# Substitutions in an antibody Fv against a DUF1858 protein

The target was a bacterial DUF1858 domain-containing protein: MKKKKIEISLESNIMEIIENYPEAIEVFVEYNLPCVGCSAARYESIKDIVAEFGIDGDELIGKIKEGIN

Its site comprised a cysteine-containing loop and neighbouring helices bearing hydrophobic and acidic side chains.

The starting binder was an antibody Fv: VH: EVQLQQSGPELVQPGASVKISCKTSGYGLTFGAMHWVKQSHGKSLEWIGGILFIYIRTSYKQSFKDKATLTVDKSSSTAYMELNSLTSEDSAVYYCATDDGEYWGQGTLVTVSA VL: DILLTQSPAILSVSPGERVSFSCRASQSIGRYLHWFQQRINGSPRLLIEYNNKPESGIPSRFSGSGSGTDFTLTINSVESEDIADYYCQQYIIWPSTFGSGTKLEIK

Modelled complex:
Amino acid sequence: MKKKKIEISLESNIMEIIENYPEAIEVFVEYNLPCVGCSAARYESIKDIVAEFGIDGDELIGKIKEGIN
Amino acid sequence: EVQLQQSGPELVQPGASVKISCKTSGYGLTFGAMHWVKQSHGKSLEWIGGILFIYIRTSYKQSFKDKATLTVDKSSSTAYMELNSLTSEDSAVYYCATDDGEYWGQGTLVTVSA
Amino acid sequence: DILLTQSPAILSVSPGERVSFSCRASQSIGRYLHWFQQRINGSPRLLIEYNNKPESGIPSRFSGSGSGTDFTLTINSVESEDIADYYCQQYIIWPSTFGSGTKLEIK
């Protein structure tokens, strides 16, 4: 059951995205980020993971938004 | 309360296969992953592979690619690992664990007879 | 694969002493490190996640520190119940890897 609608931005927490929009996991897997379903997700925002993994943040956000529709 | 309950110990002959179950309770297999870990007696933990629940996607350490097969039955909330072509070097305790590392099964002892 | 090197292999200390466990990664893993405790005949137990976040119910004497490639687990005042093997694990990429472990003995 989804908790509430949240804004998807660079500041969004990874665990909150997954809890509200489980389908976003497919996008993270496409970027080879299987660890986002682990304990790190509680502590990191999209901004953190794109910096750590060298990912285009706007592209990632766009893909997540496509998947939740 | 979350629990991972593994199937009981196996005593098998060389060349046989074994399928270890890991039944979850209190933990839905909807997103996240299950990891499988080998521990030979007196030795360190060795990651075998992981299986993502939502799209049933697997990944294996190279040394286990032809040894282990991971599956999930969401209707019974059970993850499985099958080990094939067993040799004495496969004798170990095998664990299932959630991706976040917080929950571990009790371990399944596999003994391959000489 | 990312190699995790734990040292020393064995720590032998007296009750009440401070002890530190070292884990070094072959490449940066950020803060994507777990520390586990494994008592004899037990399953691994998560102590510290994400480098320095203690799990609920873990005694305050346990702490984690470091980042990148060098990580430390510290027990400020060792108790007899802390006799166990201790492992680090990286989870930044699959295949995930564990260190070889450090055995804690109490004199």

Binder residues are prefixed HC (heavy chain) or LC (light chain), and unprefixed residues are the target's; numbering is sequential along each chain. All structures and binding outcomes were computed rather than measured.

## HC I54R and LC I92V

HC I54 lay against I25, and LC I92 against E52 and F53. The predicted effect of HC I54R and LC I92V on binding was neutral, so the start remained the working design. The arginine only grazed P22, and the valine kept F53 alone. A new hydrogen bond from LC S28 to E52 may have compensated.

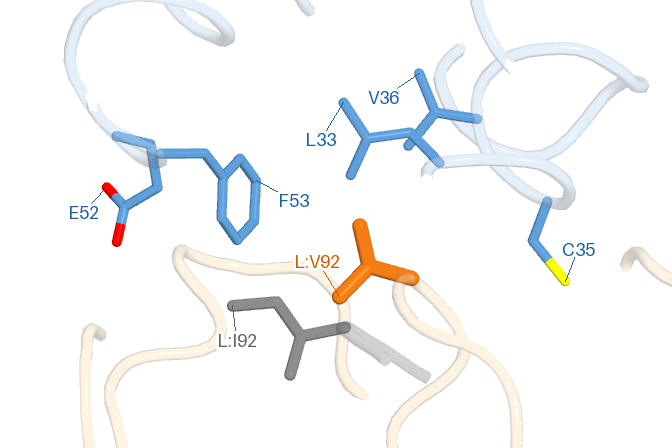
LC I92V is shown near E52 and F53, with the old side chain gray, the new one orange and target residues blue. Each close-up shows one of several predicted models, with close polar atoms joined by dashes; only those that persist from model to model count as bonds in the text.

## LC G30H, LC Y50W and LC S96R

LC G30 skimmed E52, and LC S96 had no stable contact. LC Y50 contacted A40, Y43 and E44, hydrogen-bonding to the last. Predicted binding after these substitutions improved, and all were carried forward. The histidine rested against E52 and hydrogen-bonded to it, the tryptophan covered the tyrosine's patch without its hydrogen bond, and the arginine brushed C38. Larger side chains plausibly buried more surface, although no contribution was isolated.

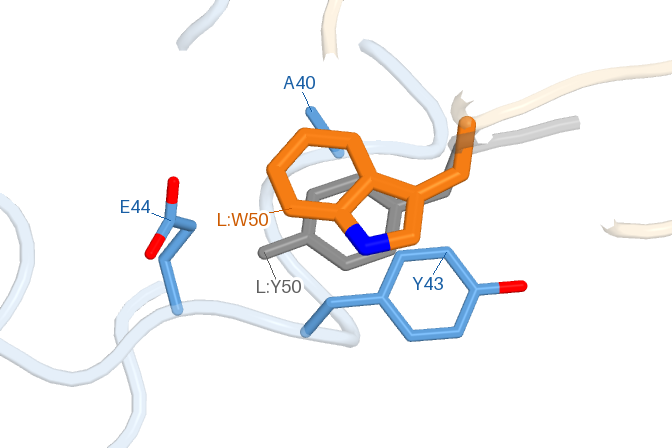
LC Y50W is shown with A40, Y43 and E44.

## HC Y55I and LC W94Y

HC Y55 touched E26, and LC W94 touched P34. When isoleucine and tyrosine replaced them, modelled binding rose, and the candidate became the working design. HC I55 spanned I25, E26 and V29, LC Y94 retained P34, and HC D100 gained hydrogen bonds to S39. An aliphatic side chain may have suited that largely hydrophobic helix face.

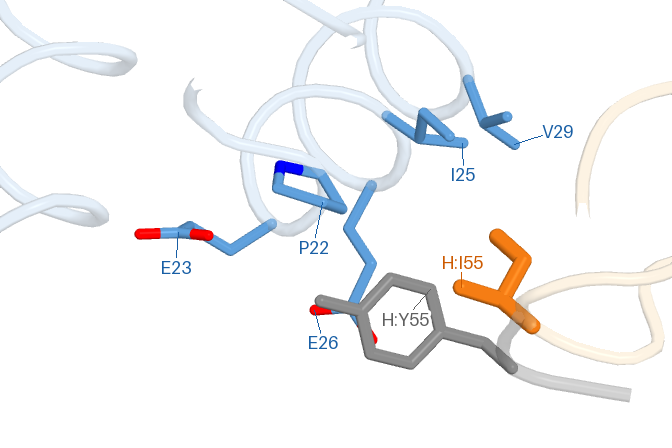
HC Y55I is shown with I25, E26 and V29.

## HC D99P and LC Y91F

HC D99 contacted C38, while LC Y91 contacted C35 and C38 and hydrogen-bonded to S39. The expected effect of this pair on affinity was detrimental, and it was dropped. The proline met G37 instead, and the phenylalanine kept only C38. Loss of the hydroxyl that bonded to S39 was a likely cost, though proline could also have constrained its loop.

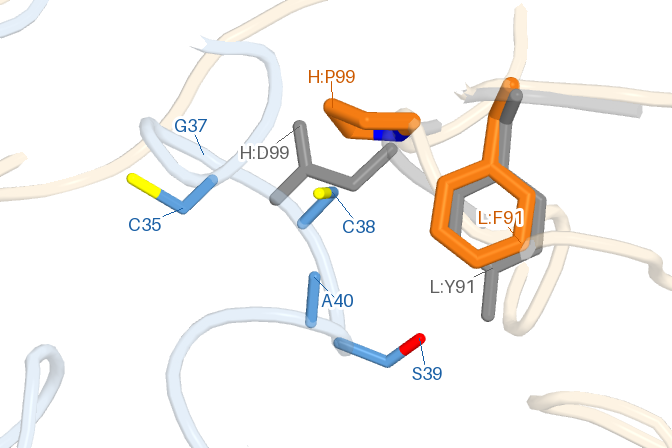
LC Y91F and HC D99P are shown with G37, C38 and S39.

## HC I54L and LC I92F

In the working design, HC I54 touched I25 and LC I92 touched F53. The computed effect of leucine and phenylalanine at these positions was an improvement, and both were kept. HC L54 still met I25, whereas LC F92 reached E52 as well as F53. The ring's broader reach offered the likelier explanation.

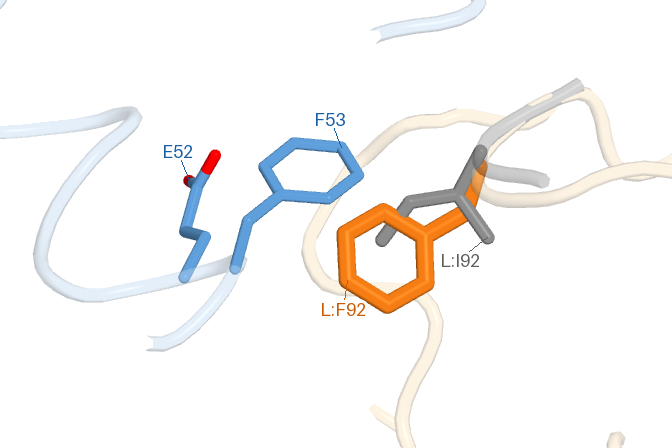
LC I92F is shown with E52 and F53.

## LC H34T and LC W50T

LC H34 grazed S39, and LC W50 covered A40, Y43 and E44. With threonine at both positions, predicted binding deteriorated sharply, and neither was kept. LC T34 made no lasting contact, and LC T50 merely brushed S39. Threonine was probably too small to cover the tryptophan's patch.

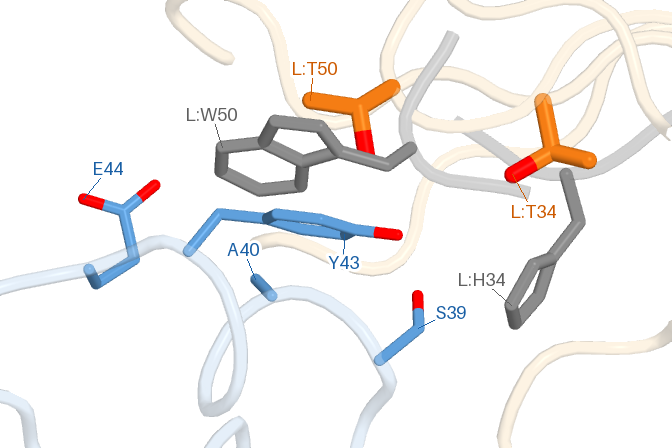
LC W50T and LC H34T are shown with S39, A40, Y43 and E44.

## HC G32F, HC L52E and LC K53R

HC G32 lightly touched V36 and G37, HC L52 skimmed V29, and LC K53 lay against Y43. With these substitutions, modelled binding dropped, and the working design stood. The arginine kept Y43, the other new residues made only marginal contacts, and HC D100 lost its bond to the S39 backbone. Added bulk by the loop, or a charge beside V29 and V36, may have been unfavorable.

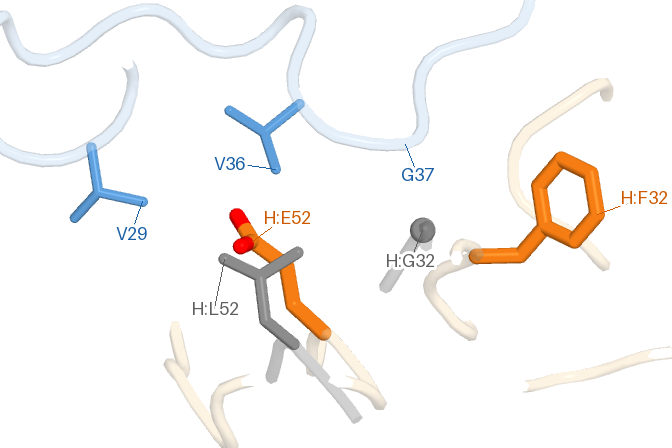
HC L52E and HC G32F are shown with V29, V36 and G37.

## HC D99R and LC Y32M

HC D99 touched C38. LC Y32 contacted A40, E44 and F53 and hydrogen-bonded to E44 and E52. The expected effect of the substitutions on affinity was strongly detrimental, and they were discarded. The arginine only grazed M15 and G37. The methionine kept A40 and E44 but lost F53 and the hydrogen bonds, suggesting a role for tyrosine's ring and hydroxyl.

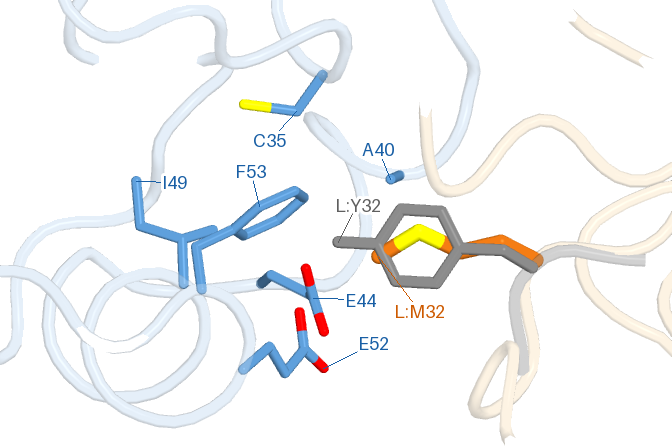
LC Y32M is shown with A40, E44, E52 and F53.

## HC F31S and HC I55L

HC F31 lay across I18, E19, P22 and I25, and HC I55 met E26 and V29. The predicted effect of this pair was neutral, leaving the working design unchanged. The serine had no stable contact, while the leucine added I25 and HC L52 reached V36. These gains may have offset the missing ring, or the ring may have contributed little.

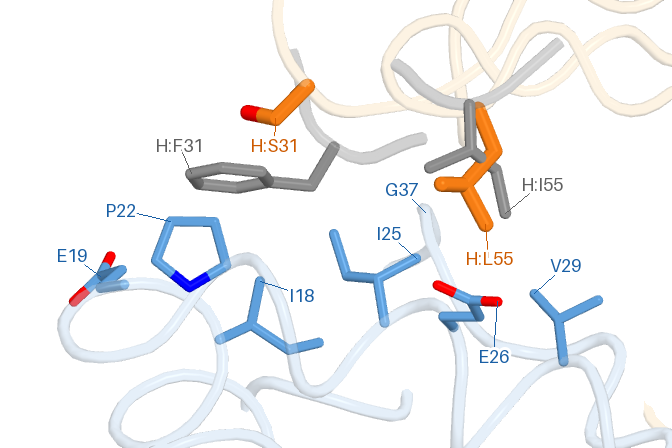
HC I55L and HC F31S are shown with I18, P22, I25, E26 and V29.

## HC L54I, HC D100T and LC Y91E

HC L54 touched I25, while HC D100 and LC Y91 each contacted C38 and hydrogen-bonded to S39. Computed binding after the substitutions deteriorated, and none was retained. The isoleucine kept I25, the threonine bonded only to the S39 backbone, and the glutamate kept only C38. Lost bonding to the S39 side chain was a plausible cause, despite a new salt bridge between HC E102 and R42.

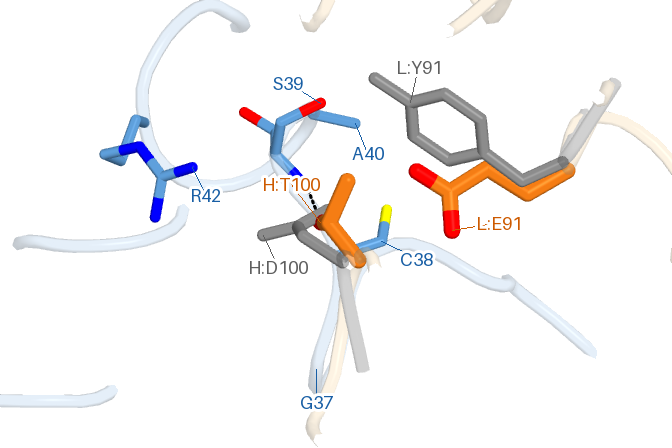
HC D100T and LC Y91E are shown with C38, S39 and R42.

## LC Y32L and LC Y91I

LC Y32 engaged A40, E44, E52 and F53, and LC Y91 engaged C38 and S39. When leucine and isoleucine replaced them, modelled binding fell steeply, and the candidate was dropped. The binder could not be placed reliably, so its new contacts were unknown. Neither aliphatic side chain could reproduce tyrosine's hydrogen bonding, which may explain the result.

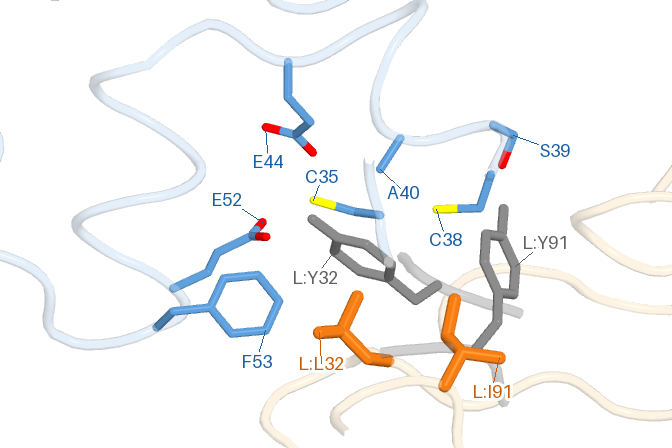
LC Y32L and LC Y91I are shown with C38, S39, E44 and E52.

## LC H30Y and LC I93T

LC H30 rested against E52, and LC I93 brushed P34 and F53. No effect on affinity was expected from these substitutions, and the working design stood. The tyrosine preserved the E52 contact, while the threonine made none that persisted. Either ring apparently served beside E52.

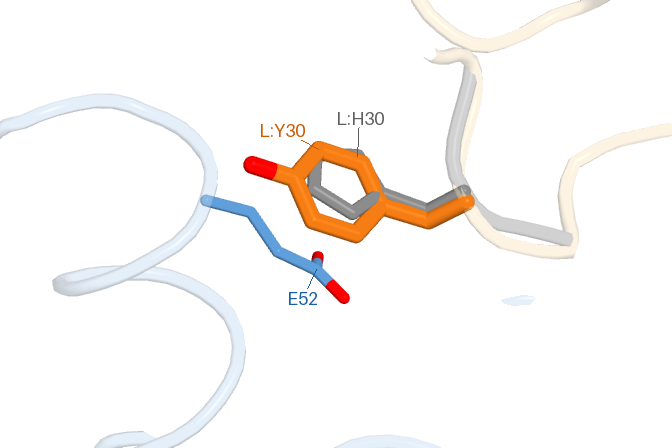
LC H30Y is shown with E52.

## HC F31L, HC G32R and LC Y91D

HC F31 covered I18, E19, P22 and I25, HC G32 skimmed V36 and G37, and LC Y91 engaged C38 and S39. The predicted effect on binding was a large reduction, and the substitutions were discarded. The leucine and arginine found no stable partners, while the aspartate kept C38 and bonded to the S39 backbone. HC D99 and HC D100 lost C38, suggesting that the target loop sat less snugly.

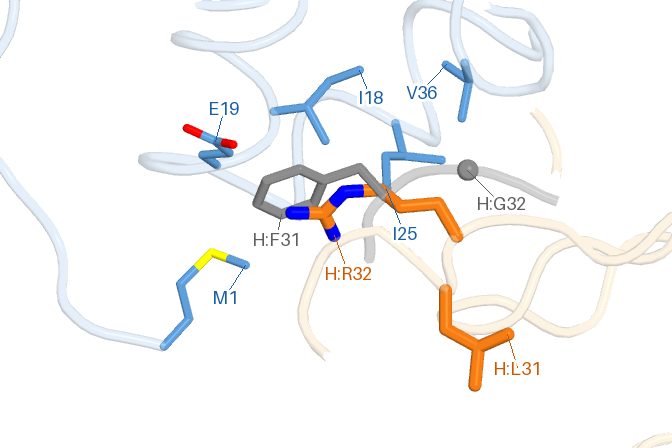
HC F31L and HC G32R are shown with I18, E19, I25 and V36, with the old binder laid onto the new pose.

## HC L54I and LC E49L

HC L54 touched I25. The framework residue LC E49 contacted S39, formed a salt bridge with R42 and hydrogen-bonded to Y43. Predicted binding after the substitutions remained comparable, and neither was adopted. The isoleucine kept I25, and the leucine kept only S39. The lost polar interactions may have done little more than repay the cost of desolvating the glutamate.

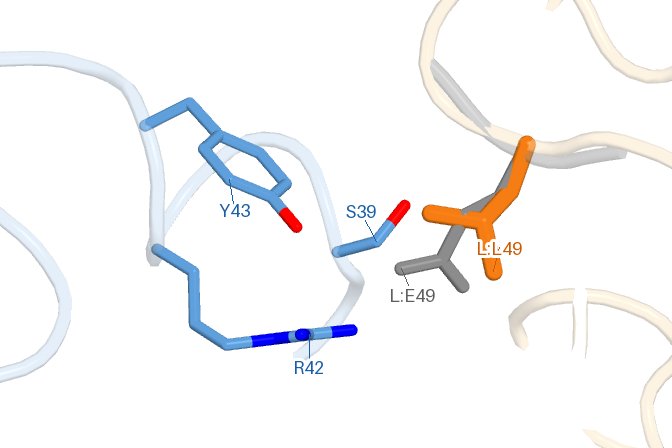
LC E49L is shown with S39, R42 and Y43.

## LC Y32K and LC R96I

LC Y32 engaged A40, E44, E52 and F53, whereas LC R96 grazed C38. With lysine and isoleucine in their places, modelled binding dropped sharply, and the working design stood. The lysine formed salt bridges with E44 and E52 but lost A40 and F53; the isoleucine met P34. Complementary charge apparently could not replace aromatic packing.

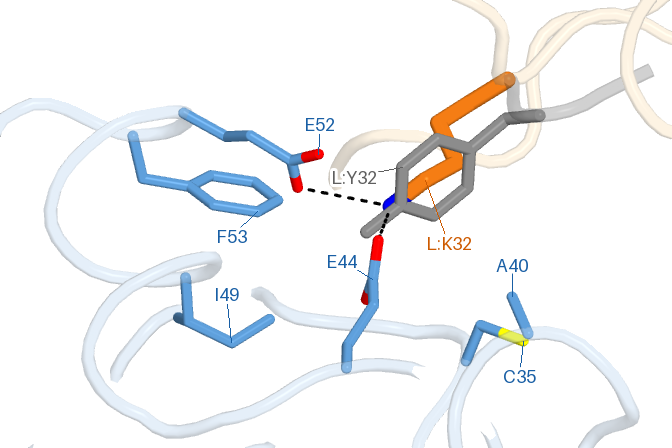
LC Y32K is shown with A40, E44, E52 and F53.

## HC D100S and LC F92V

HC D100 contacted C38 and hydrogen-bonded to the backbone and side chain of S39, while LC F92 lay against E52 and F53. The expected effect of this pair on affinity was strongly detrimental, and it was dropped. The serine kept only the side-chain bond, and the valine only F53. Both smaller residues probably lacked the necessary reach.

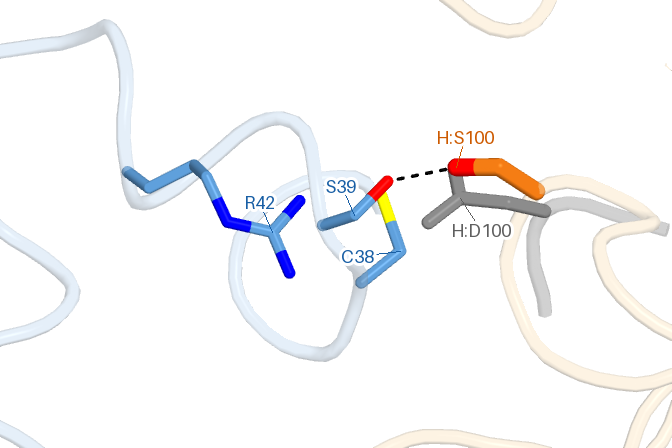
HC D100S is shown with C38, S39 and R42.

## LC E49D and LC F92L

LC E49 engaged S39, R42 and Y43, and LC F92 met E52 and F53. The computed effect of the substitutions was a large reduction in binding, and neither was kept. The aspartate bonded only to S39, the leucine lost E52, and HC D100 lost its S39 hydrogen bonds. Since the LC E49L candidate had tolerated losing R42, the missing ring or disturbed bonding at S39 seemed the likelier cause.

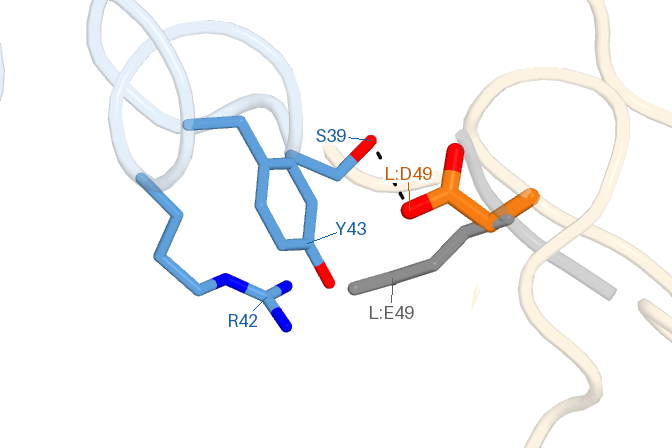
LC E49D is shown with S39, R42 and Y43.

## HC F31M, HC I55K and LC W50Y

HC F31 covered I18, E19, P22 and I25; HC I55 met E26 and V29; and LC W50 covered A40, Y43 and E44. Predicted binding after the substitutions deteriorated, and they were discarded. The methionine kept only I18, the lysine formed a salt bridge with E26 but lost V29, and the tyrosine added a hydrogen bond to E44. Bonds from LC Y32 to E44 and from HC D100 to S39 disappeared, perhaps outweighing those gains.

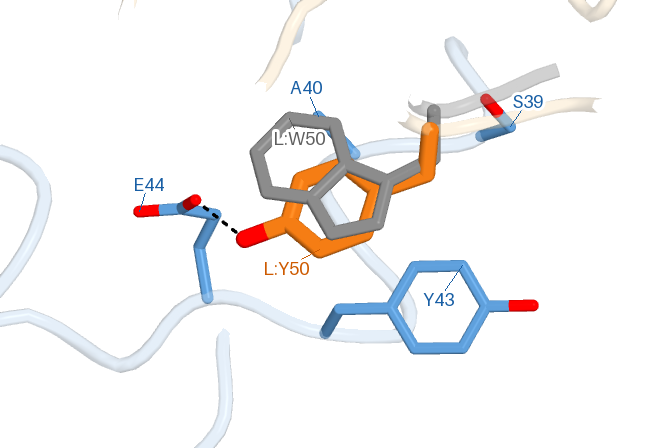
LC W50Y is shown with A40, Y43 and E44.

## The resulting design

The best design carried HC I54L, HC Y55I, LC G30H, LC Y50W, LC I92F, LC W94Y and LC S96R: VH: EVQLQQSGPELVQPGASVKISCKTSGYGLTFGAMHWVKQSHGKSLEWIGGILFLIIRTSYKQSFKDKATLTVDKSSSTAYMELNSLTSEDSAVYYCATDDGEYWGQGTLVTVSA VL: DILLTQSPAILSVSPGERVSFSCRASQSIHRYLHWFQQRINGSPRLLIEWNNKPESGIPSRFSGSGSGTDFTLTINSVESEDIADYYCQQYFIYPRTFGSGTKLEIK

It was predicted to bind far better than the start, through a confidently modelled interface.

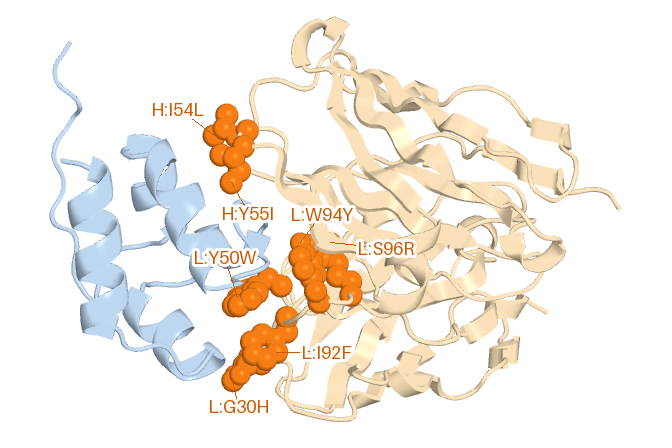
The final complex is shown with the target pale blue, the binder pale orange and side chains differing from the start as orange spheres.

Because substitutions came in groups, preferences at individual positions remained inferences. The predictions favored aromatic coverage of A40, Y43, E44, E52 and F53 by LC Y32, LC W50 and LC F92. At C38 and S39 they favored the combined packing and hydrogen bonding of HC D100 and LC Y91, and near I25 and V29, an aliphatic side chain at HC 55. Some variation was tolerated at HC 31, HC 54, LC 30, LC 49 and LC 93.

The predictions argued against stripping the rings from the light-chain aromatic cluster, weakening hydrogen bonding to S39, replacing HC D99 with proline or arginine, or adding bulk at HC G32. They also disfavored trading packing for salt bridges, even beside the target's glutamates.